# Shaping a minibinder for a bacterial phosphoribohydrolase

The target is a bacterial cytokinin riboside 5'-monophosphate phosphoribohydrolase.

Target sequence: MDKQTTITLKKVCVYCASSDQCDQVYKEAAFEVGSQLAKNGVSIVYGGSSSGLMGSLADGAIKHGGKITGILPEFLNSVERVHTGLDDLIFVKDLHERKRLMIEGVDGVVSLPGGTGTFEELLEAMTWKRLGLYLNPIILVNTKNYFEPLIQLIEKAITERFLTPDQRQIFKIINFPGELISILKNNN

Starting binder: SKALRRLRRRQKRRFKRFIKIDKAVIKNHGKYMLALIKELKASGAAGSKEGVKELRKKRKNDIKDMKEDFKEGVKVYKAKIRRIIAKAKAQ

The two are predicted to dock like this:
């Protein structure tokens, strides 16, 4: 009996952009990620914005009655952010506490496309996993091949010996949100 | 109040965004499945006729399920908005 390969999937952290200016295909993928997680009873921790990919992620989760928790720094607290879903919002002191609380106790990290804030969060999670401080999956949702330049940079770091070849396995890539639940449950 | 009116407008915009995106997701899934069916049919591969039959059935069922999920999702989303507004009124 091998129960060590089965992962109970209860909670994931999602990193993504809050910008509204991106192509709608990115927002559609974020919506589907939220929907897939909520349909499967997986709670979501995210950055707490009602805009852009963050907003679409939340909408997908709400559609299926999913639990979604936003973690928002106090210095970003505004009248508009206060009104976007206080039921599921946690205020923290700074960005360091936000990142710590977002990843704490999660069964997976999921990154949707975003800017430098998303990259910072993703790379910190990848570093924690490289160091053995985070042991669960890290999944990139590669809509429109958005992450290809980052993947190439990681592969170059391996070629140039700043990372070892086995460290390429720190993260996994999916092209469609429908693949997400299966890959999060796969403990390979 | 001014804050409450702003909250209502934000929830109205979020609801419209939800509707637009979910309808687009359903439509794009149907188009994607149709493209897979056409590609398999044109391939002429062994077993492709049974594969086409199965994909057509899956596409029909997926669209039906997604439309039912959409109708239920509208109810759930409206209930969430009502709770958000009611909580703000109580403050």
């Amino acid at each position: 009996m091998d129960k060590q390969t089965t992962i109970t999937l209860k909670k994931v952290c999602v990193y993504c952009a809050s910008s509204d200016q991106c192509d709608q295909v990115y927002k559609e993928a974020a919506f589907e990620v939220g929907s897939q997680l909520a349909k499967n009873g997986v709670s979501i921790v995210y950055g707490g914005s009602s805009s852009g990919l963050m907003g679409s992620l939340a909408d997908g989760a709400i559609k299926h009655g999913g639990k979604i928790t936003g973690i928002l720094p106090e210095f970003l607290n505004s009248v508009e952010r206060v009104h976007t879903g206080l039921d599921d919002l946690i205020f923290v002191k700074d960005l360091h506490e936000r990142k710590r609380l977002m990843i704490e106790g999660v069964d997976g990290v999921v990154s949707l496309p975003g800017g430098t804030g998303t990259f910072e969060e993703l790379l910190e999670a990848m570093t924690w996993k490289r160091l053995g401080l985070y042991l669960n999956p890290i999944i990139l949702v590669n809509t429109k091949n958005y992450f290809e330049p980052l993947i190439q940079l990681i592969e170059k770091a391996i070629t140039e010996r700043f990372l070892t070849p086995d460290q390429r396995q720190i993260f996994k890539i999916i092209n469609f949100p429908g693949e997400l639940i299966s890959i999060l449950k796969n403990n390979n | 109040s001014k804050a409450l009116r702003r909250l209502r407008r934000r929830q109205k915009r979020r609801f419209k965004r939800f509707i637009k995106i979910d309808k687009a997701v359903i439509k794009n899934h149907g188009k994607y499945m149709l493209a897979l069916i056409k590609e398999l049919k044109a391939s002429g591969a062994a077993g492709s006729k049974e594969g086409v039959k199965e994909l057509r059935k899956k596409r029909k069922n997926d669209i039906k399920d997604m439309k039912e999920d959409f109708k239920e999702g509208v109810k759930v989303y409206k209930a969430k908005i009502r709770r958000i507004i009611a909580k703000a009124k109580a403050q």

Every structure and every effect on binding described here is a computer prediction, with no measurement behind it.

## The second helix beside target Lys63

The first step, Gly73Ile, is predicted to weaken binding greatly. Gly73, on the binder's second helix, only grazes target Lys63, and with isoleucine there the complex can no longer be modelled reliably. A branched side chain may simply not fit. The starting design remains the parent, the best design so far, on which each step builds.

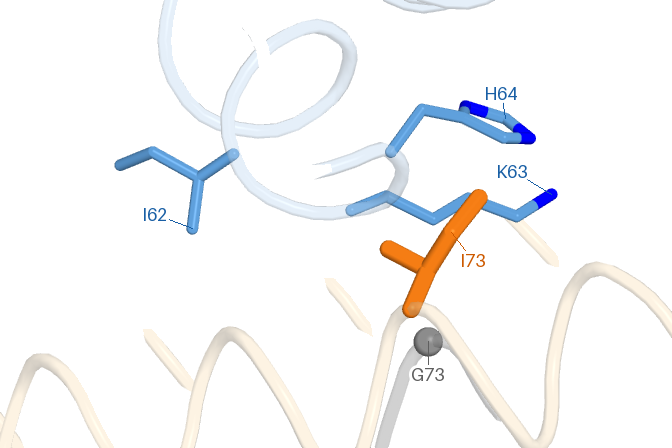
Gly73Ile overlaid on the parent's pose near target Ile62, Lys63 and His64, with the old side chain gray, the new one orange and target residues blue. In every panel, a dashed line is a polar contact in that particular model; only those that persist from model to model count as bonds in the text.

With Val25Ile, Asp69Thr and Gly73Asp together, the binder is predicted to bind far worse. In the parent, first-helix Val25 rests against target Glu28 and Glu32, while second-helix Asp69 brushes target Lys39, Lys63 and His64. The variant finds no dependable placement. Filling position 73 is again a suspect, though any of these swaps could contribute, and all are dropped.

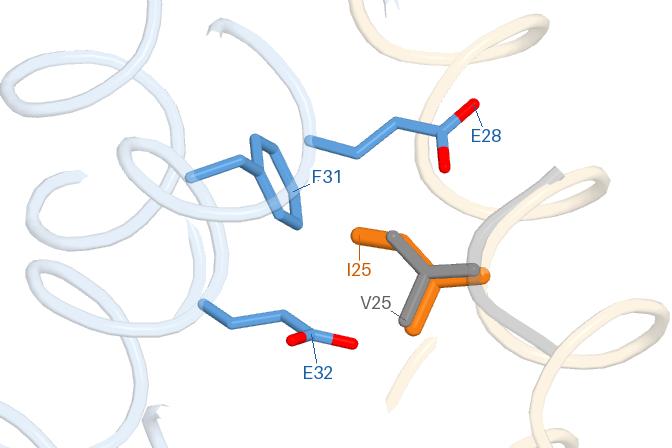
Val25Ile overlaid on the parent's pose, with target Glu28, Phe31 and Glu32.

Val76Asp is predicted to bind much more weakly. Val76 sits on the second helix, lightly touching target Ile62, Lys63 and Gly65. An acid near a lysine might look attractive, but no credible complex emerges. Perhaps the carboxylate loses water here without finding a good partner. Valine stays.

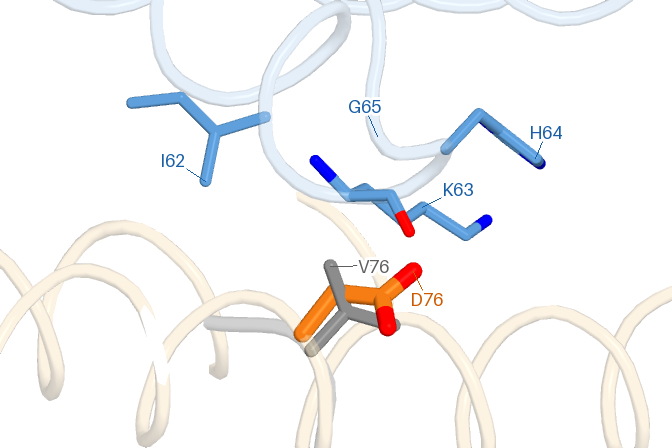
Val76Asp overlaid on the parent's pose, with target Ile62, Lys63, His64 and Gly65.

Pairing Ser48Ala with Gly73Asn is predicted to weaken binding sharply. Ser48, on the second helix, has no lasting contact with the target, whereas Gly73 lies next to target Lys63. The binder's position becomes uncertain, plausibly because asparagine also needs room that glycine does not. Neither swap is kept.

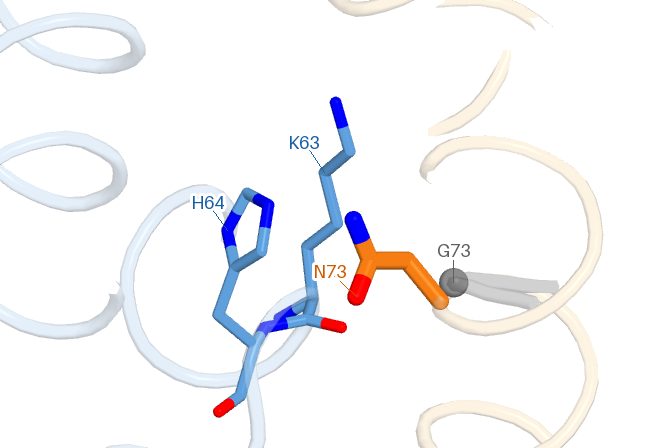
Gly73Asn overlaid on the parent's pose, with target Lys63 and His64.

## Around target Phe31 and Lys63

The combination of Ala3Leu, Leu7Ile and Phe18Tyr is predicted to bind better. All are on the first helix, where positions 3 and 7 make no steady target contact before or after. Phe18 lay against target Phe31, Asp59 and Lys63; Tyr18 keeps Phe31 and Asp59, offering an aromatic ring with a polar tip to a partly charged surface.

Nearby, binder Arg17 leaves target Ser50, Gly55 and Asp59 for a salt bridge with target Asp20, which also brings it near the like charge of target Lys27. Binder Lys20 now meets target Gln24. No single swap can be credited, and all three enter the new parent.

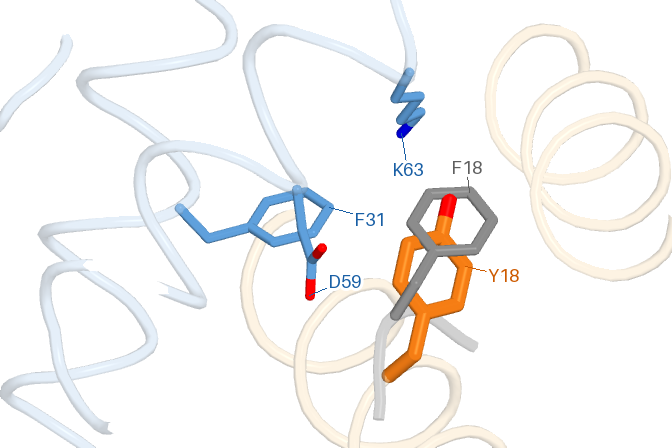
Phe18Tyr with target Phe31, Asp59 and Lys63.

Arg14Lys, Ile21Phe and Tyr32Asn, all on the first helix, are predicted to bind far worse as a set. In the parent, Arg14 skims target Ser50 and His83, Ile21 nestles among target Gln24, Lys27, Glu28 and Phe31, and Tyr32 leans on target Phe176. The variant has no trustworthy bound structure. Crowding at 21 or losing the aromatic contact at 32 could account for that, and the parent stands.

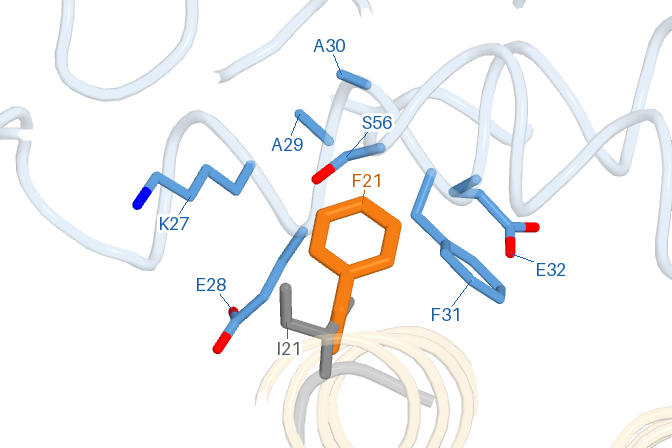
Ile21Phe overlaid on the parent's pose, with target residues including Lys27, Glu28, Phe31 and Glu32.

Phe70His is predicted to weaken binding substantially. Either ring at this second-helix position makes only glancing contact with target Lys63. Binder Tyr77 even gains a hydrogen bond to target Asp59 and binder Tyr18 regains target Lys63, while binder Ile21 loses target Gln24. These contacts do not explain the drop. Phenylalanine, which may help hold the binder's own helices together, is retained.

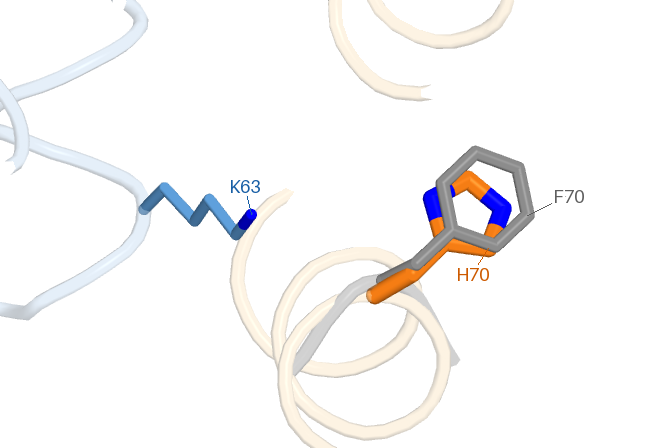
Phe70His with target Lys63.

Val76Asn is predicted to leave binding about the same. Where valine just reached target Ile62, asparagine sits against target Lys63 and hydrogen-bonds to its backbone. Binder Arg17 also trades target Asp20 for Ser50 and Asp59. Since the similarly shaped aspartate fared so badly in an earlier parent, charge seems the likelier problem at 76 than polarity. A new hydrogen bond need not bring a net gain, and the parent keeps valine.

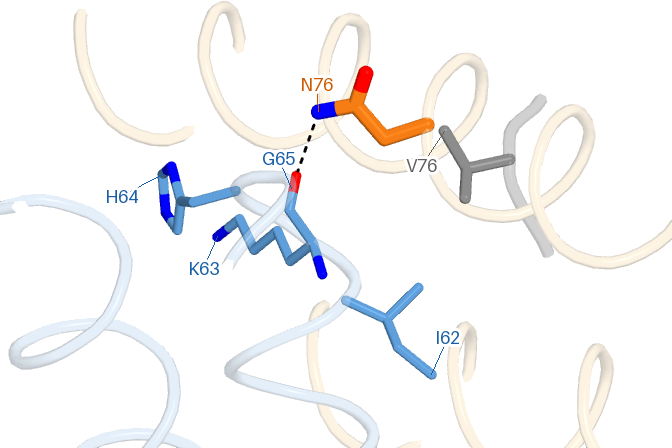
Val76Asn with target Ile62, Lys63, His64 and Gly65.

Swapping in Val25His gives a design predicted to bind far more weakly. Binder Val25 fits against Glu28, Phe31 and Glu32 on a target helix, and with histidine the binder has no well-defined docking position. The larger, polar ring probably suits this close fit poorly, despite the acids nearby. The swap is discarded.

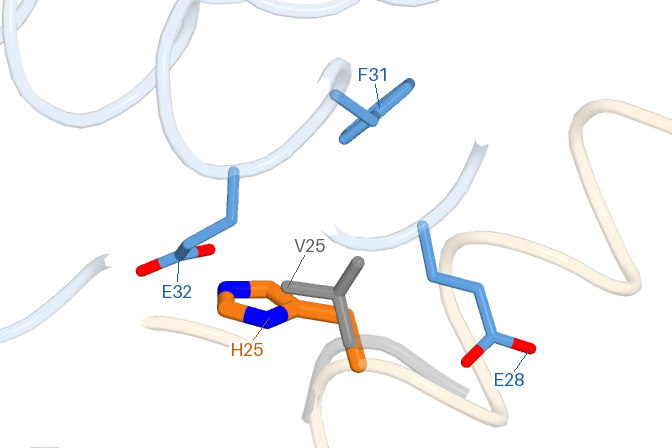
Val25His overlaid on the parent's pose, with target Glu28, Phe31 and Glu32.

## The target's Ser50 and Thr84 loops and the interface edges

Arg14Val, Tyr32Asp and Asp69Asn together are predicted to weaken binding severely. Arg14 had only a faint hold on target Ser50 and His83, but Tyr32 lay on target Phe176 and Asp69 on target His64. No reliable complex forms in the model. This is another setback involving loss of the Tyr32 ring, though the accompanying swaps prevent a firm conclusion. None is carried forward.

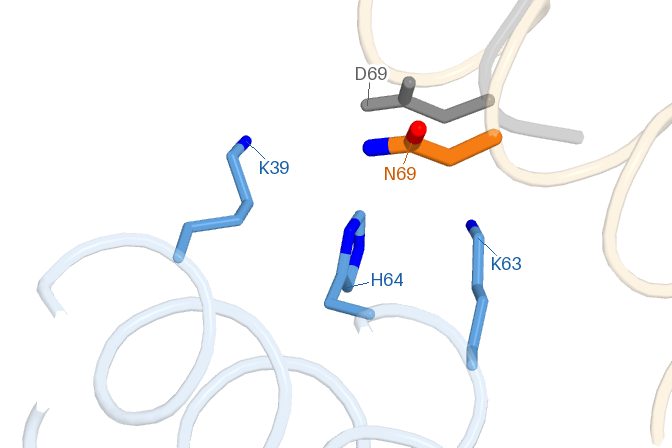
Asp69Asn overlaid on the parent's pose, with target Lys39, Lys63 and His64.

Arg14Phe with Asn28Ser is predicted to bind more tightly. Phe14 settles against target loop residues Ser50 and His83, which arginine scarcely reached. Further along the first helix, Ser28 preserves asparagine's hydrogen bond to target Glu28.

The whole binder shifts as well. Its Arg10 gains a hydrogen bond to the backbone of target Val82, its Gln11 bonds to target Thr84, and its Arg17 leaves target Asp20 and Lys27 for the backbone of target Ser50. Closer engagement of the loops may explain the gain, but the swaps cannot be separated. Both join the parent.

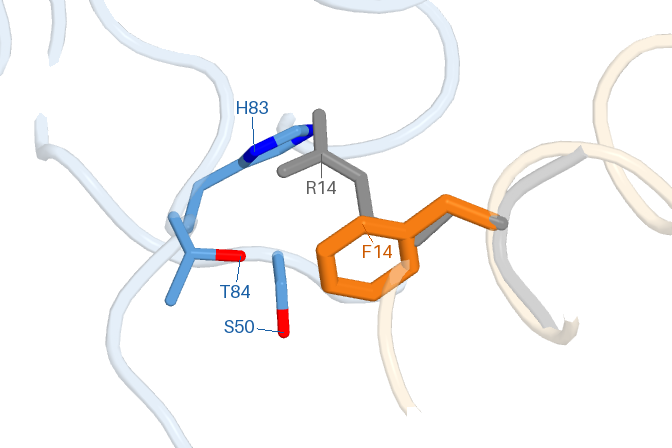
Arg14Phe with target Ser50, His83 and Thr84, the old binder overlaid on the new pose.

The trio Arg10Phe, Ala24Asn and Phe70Ala is predicted to bind much worse. Binder Arg10 had been hydrogen-bonding to the backbone of target Val79 and Val82, which a phenylalanine side chain cannot do. Ala24 lay just within reach of target Gln24 and Glu28, and Phe70 of target Lys63. The variant cannot be placed with any certainty. The changes at 10 and 70 are both plausible causes, and the parent is unchanged.

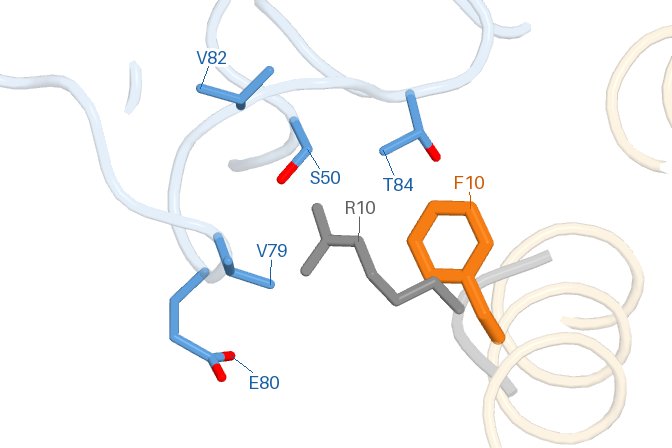
Arg10Phe overlaid on the parent's pose, with target Ser50, Val79, Glu80, Val82 and Thr84.

Gln11Leu, Ser28Ala and Gly73Ala are jointly predicted to weaken binding by a wide margin. The first two remove side chains that hydrogen-bond to target Thr84 and Glu28, respectively, and the third adds a methyl group beside target Lys63. With no convincing bound structure, these effects cannot be untangled, and the set is dropped.

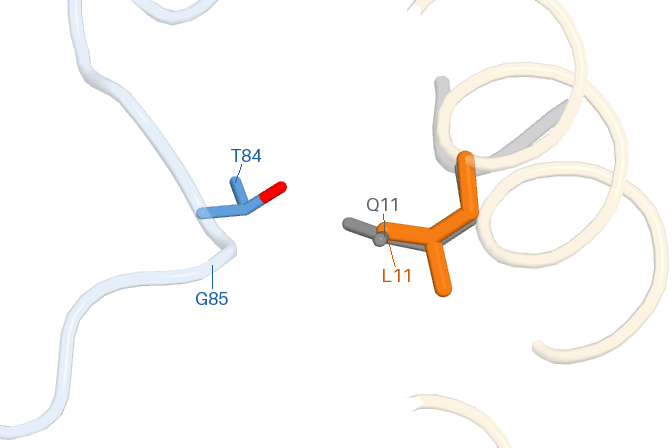
Gln11Leu overlaid on the parent's pose, with target Thr84 and Gly85.

## Binder position 14 and the rest of the first helix

Phe14Glu is predicted to strengthen binding. Glutamate keeps the ring's contacts with target Ser50 and His83 and extends to target Thr84, hydrogen-bonding to both its backbone and its side chain. A carboxylate is well suited to accepting bonds from a backbone NH and a hydroxyl, which likely explains the gain. Binder Gln11 gives up its own bond to Thr84, while binder Asp69 gains one to target His64. Glu14 becomes part of the parent.

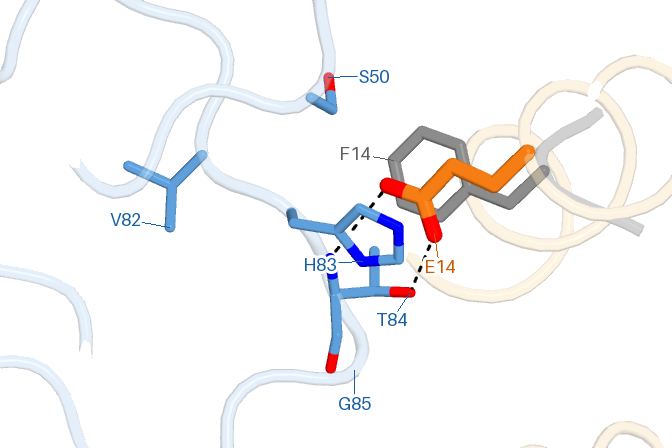
Phe14Glu with target Ser50, Val82, His83, Thr84 and Gly85.

A variant carrying Glu14Pro and Ala24Thr is predicted to bind far more weakly. Proline cannot make glutamate's bonds to target Thr84 and tends to disrupt helices, while threonine adds bulk where binder Ala24 meets target Glu28. The model yields no dependable complex. Proline is the more obvious suspect, though it is not tested alone, and both swaps are set aside.

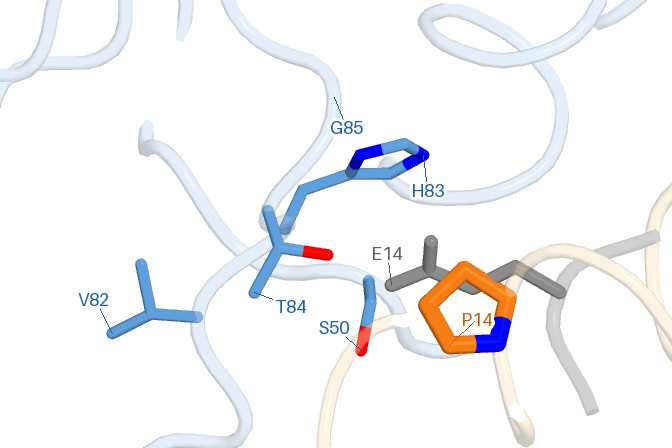
Glu14Pro with target Ser50, Val82, His83, Thr84 and Gly85.

Gln11Thr plus Ser28Ile is predicted to bind worse. Thr11 still touches target Thr84, as glutamine did, but Ile28 merely rests against target Glu28, where serine made a hydrogen bond. Binder Val25 gains contact with target Phe31, while binder Ala24 loses target Glu28 and binder Asp69 loses its bond to target His64. The missing polar contacts may be responsible. The parent keeps Gln11 and Ser28.

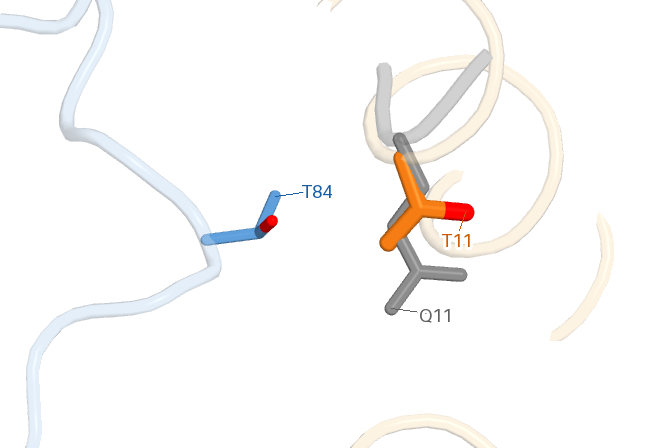
Gln11Thr with target Thr84.

Glu14Lys is predicted to weaken binding markedly. Lysine makes hydrogen bonds of its own, to target Ser50 and the backbone of target His83, but abandons target Thr84. Binder Arg10 moves from target Val82 and Thr84 toward Ser50 and His83, and binder Gln11 loses Thr84 too. Replacing an acceptor with a positively charged donor appears to undo the grip on this loop, so Glu14 stays.

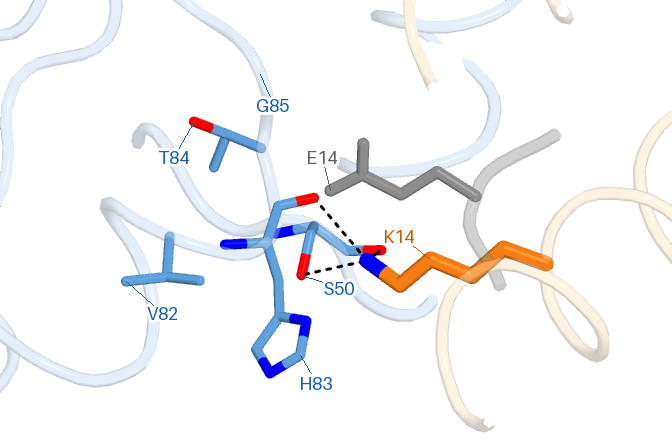
Glu14Lys with target Ser50, Val82, His83, Thr84 and Gly85.

## What this target wants from a binder

The best design carries Ala3Leu, Leu7Ile, Arg14Glu, Phe18Tyr and Asn28Ser. It is predicted to bind far better than the starting design, with a confidently modelled interface.

Final binder: SKLLRRIRRRQKREFKRYIKIDKAVIKSHGKYMLALIKELKASGAAGSKEGVKELRKKRKNDIKDMKEDFKEGVKVYKAKIRRIIAKAKAQ

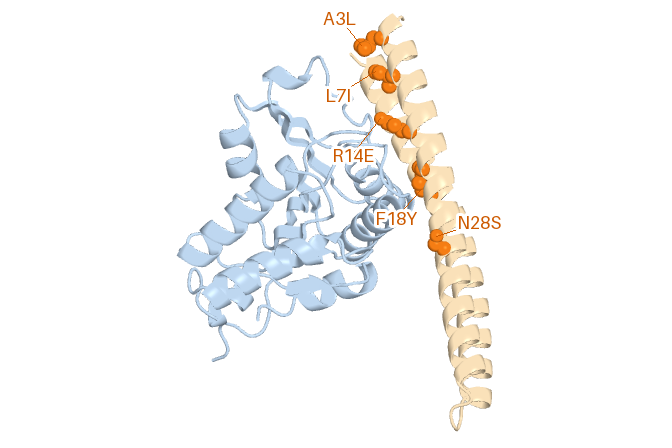
The final complex, with the target pale blue, the binder pale orange and side chains that differ from the start shown as orange spheres.

At the target's loops, the predictions favor a hydrogen-bond acceptor at binder position 14. Glutamate, bonded to target Thr84, is predicted to outperform both phenylalanine and lysine. Beside it, binder Arg10 bonds to the backbone of target Val82 and Gln11 rests on Thr84. Binder Arg17 bonds to the backbone of target Ser50 and forms a salt bridge with target Asp59.

Along the target's helices, the favored pattern is an aromatic at binder position 18 and compact hydrophobic residues at 21 and 25, lying over the surface around target Glu28 and Phe31. Binder Asp22 pairs with target Lys63, a small polar residue at 28 bonds to target Glu28, and Tyr32 covers target Phe176. Several of these preferences rest only on combined swaps or on contacts in the model.

On the binder's second helix, Asp69 engages target Lys63 and His64, Tyr77 bonds to target Asp59, and Lys80 pairs with target Asp87. The predictions also favor Phe70, a neutral residue at 76 and Gly73, whose replacement fares badly in every variant tried. They argue against histidine at 25 or 70, aspartate at 76, lysine at 14 and probably proline there too. A residue that hardly touches this target is not necessarily free to change.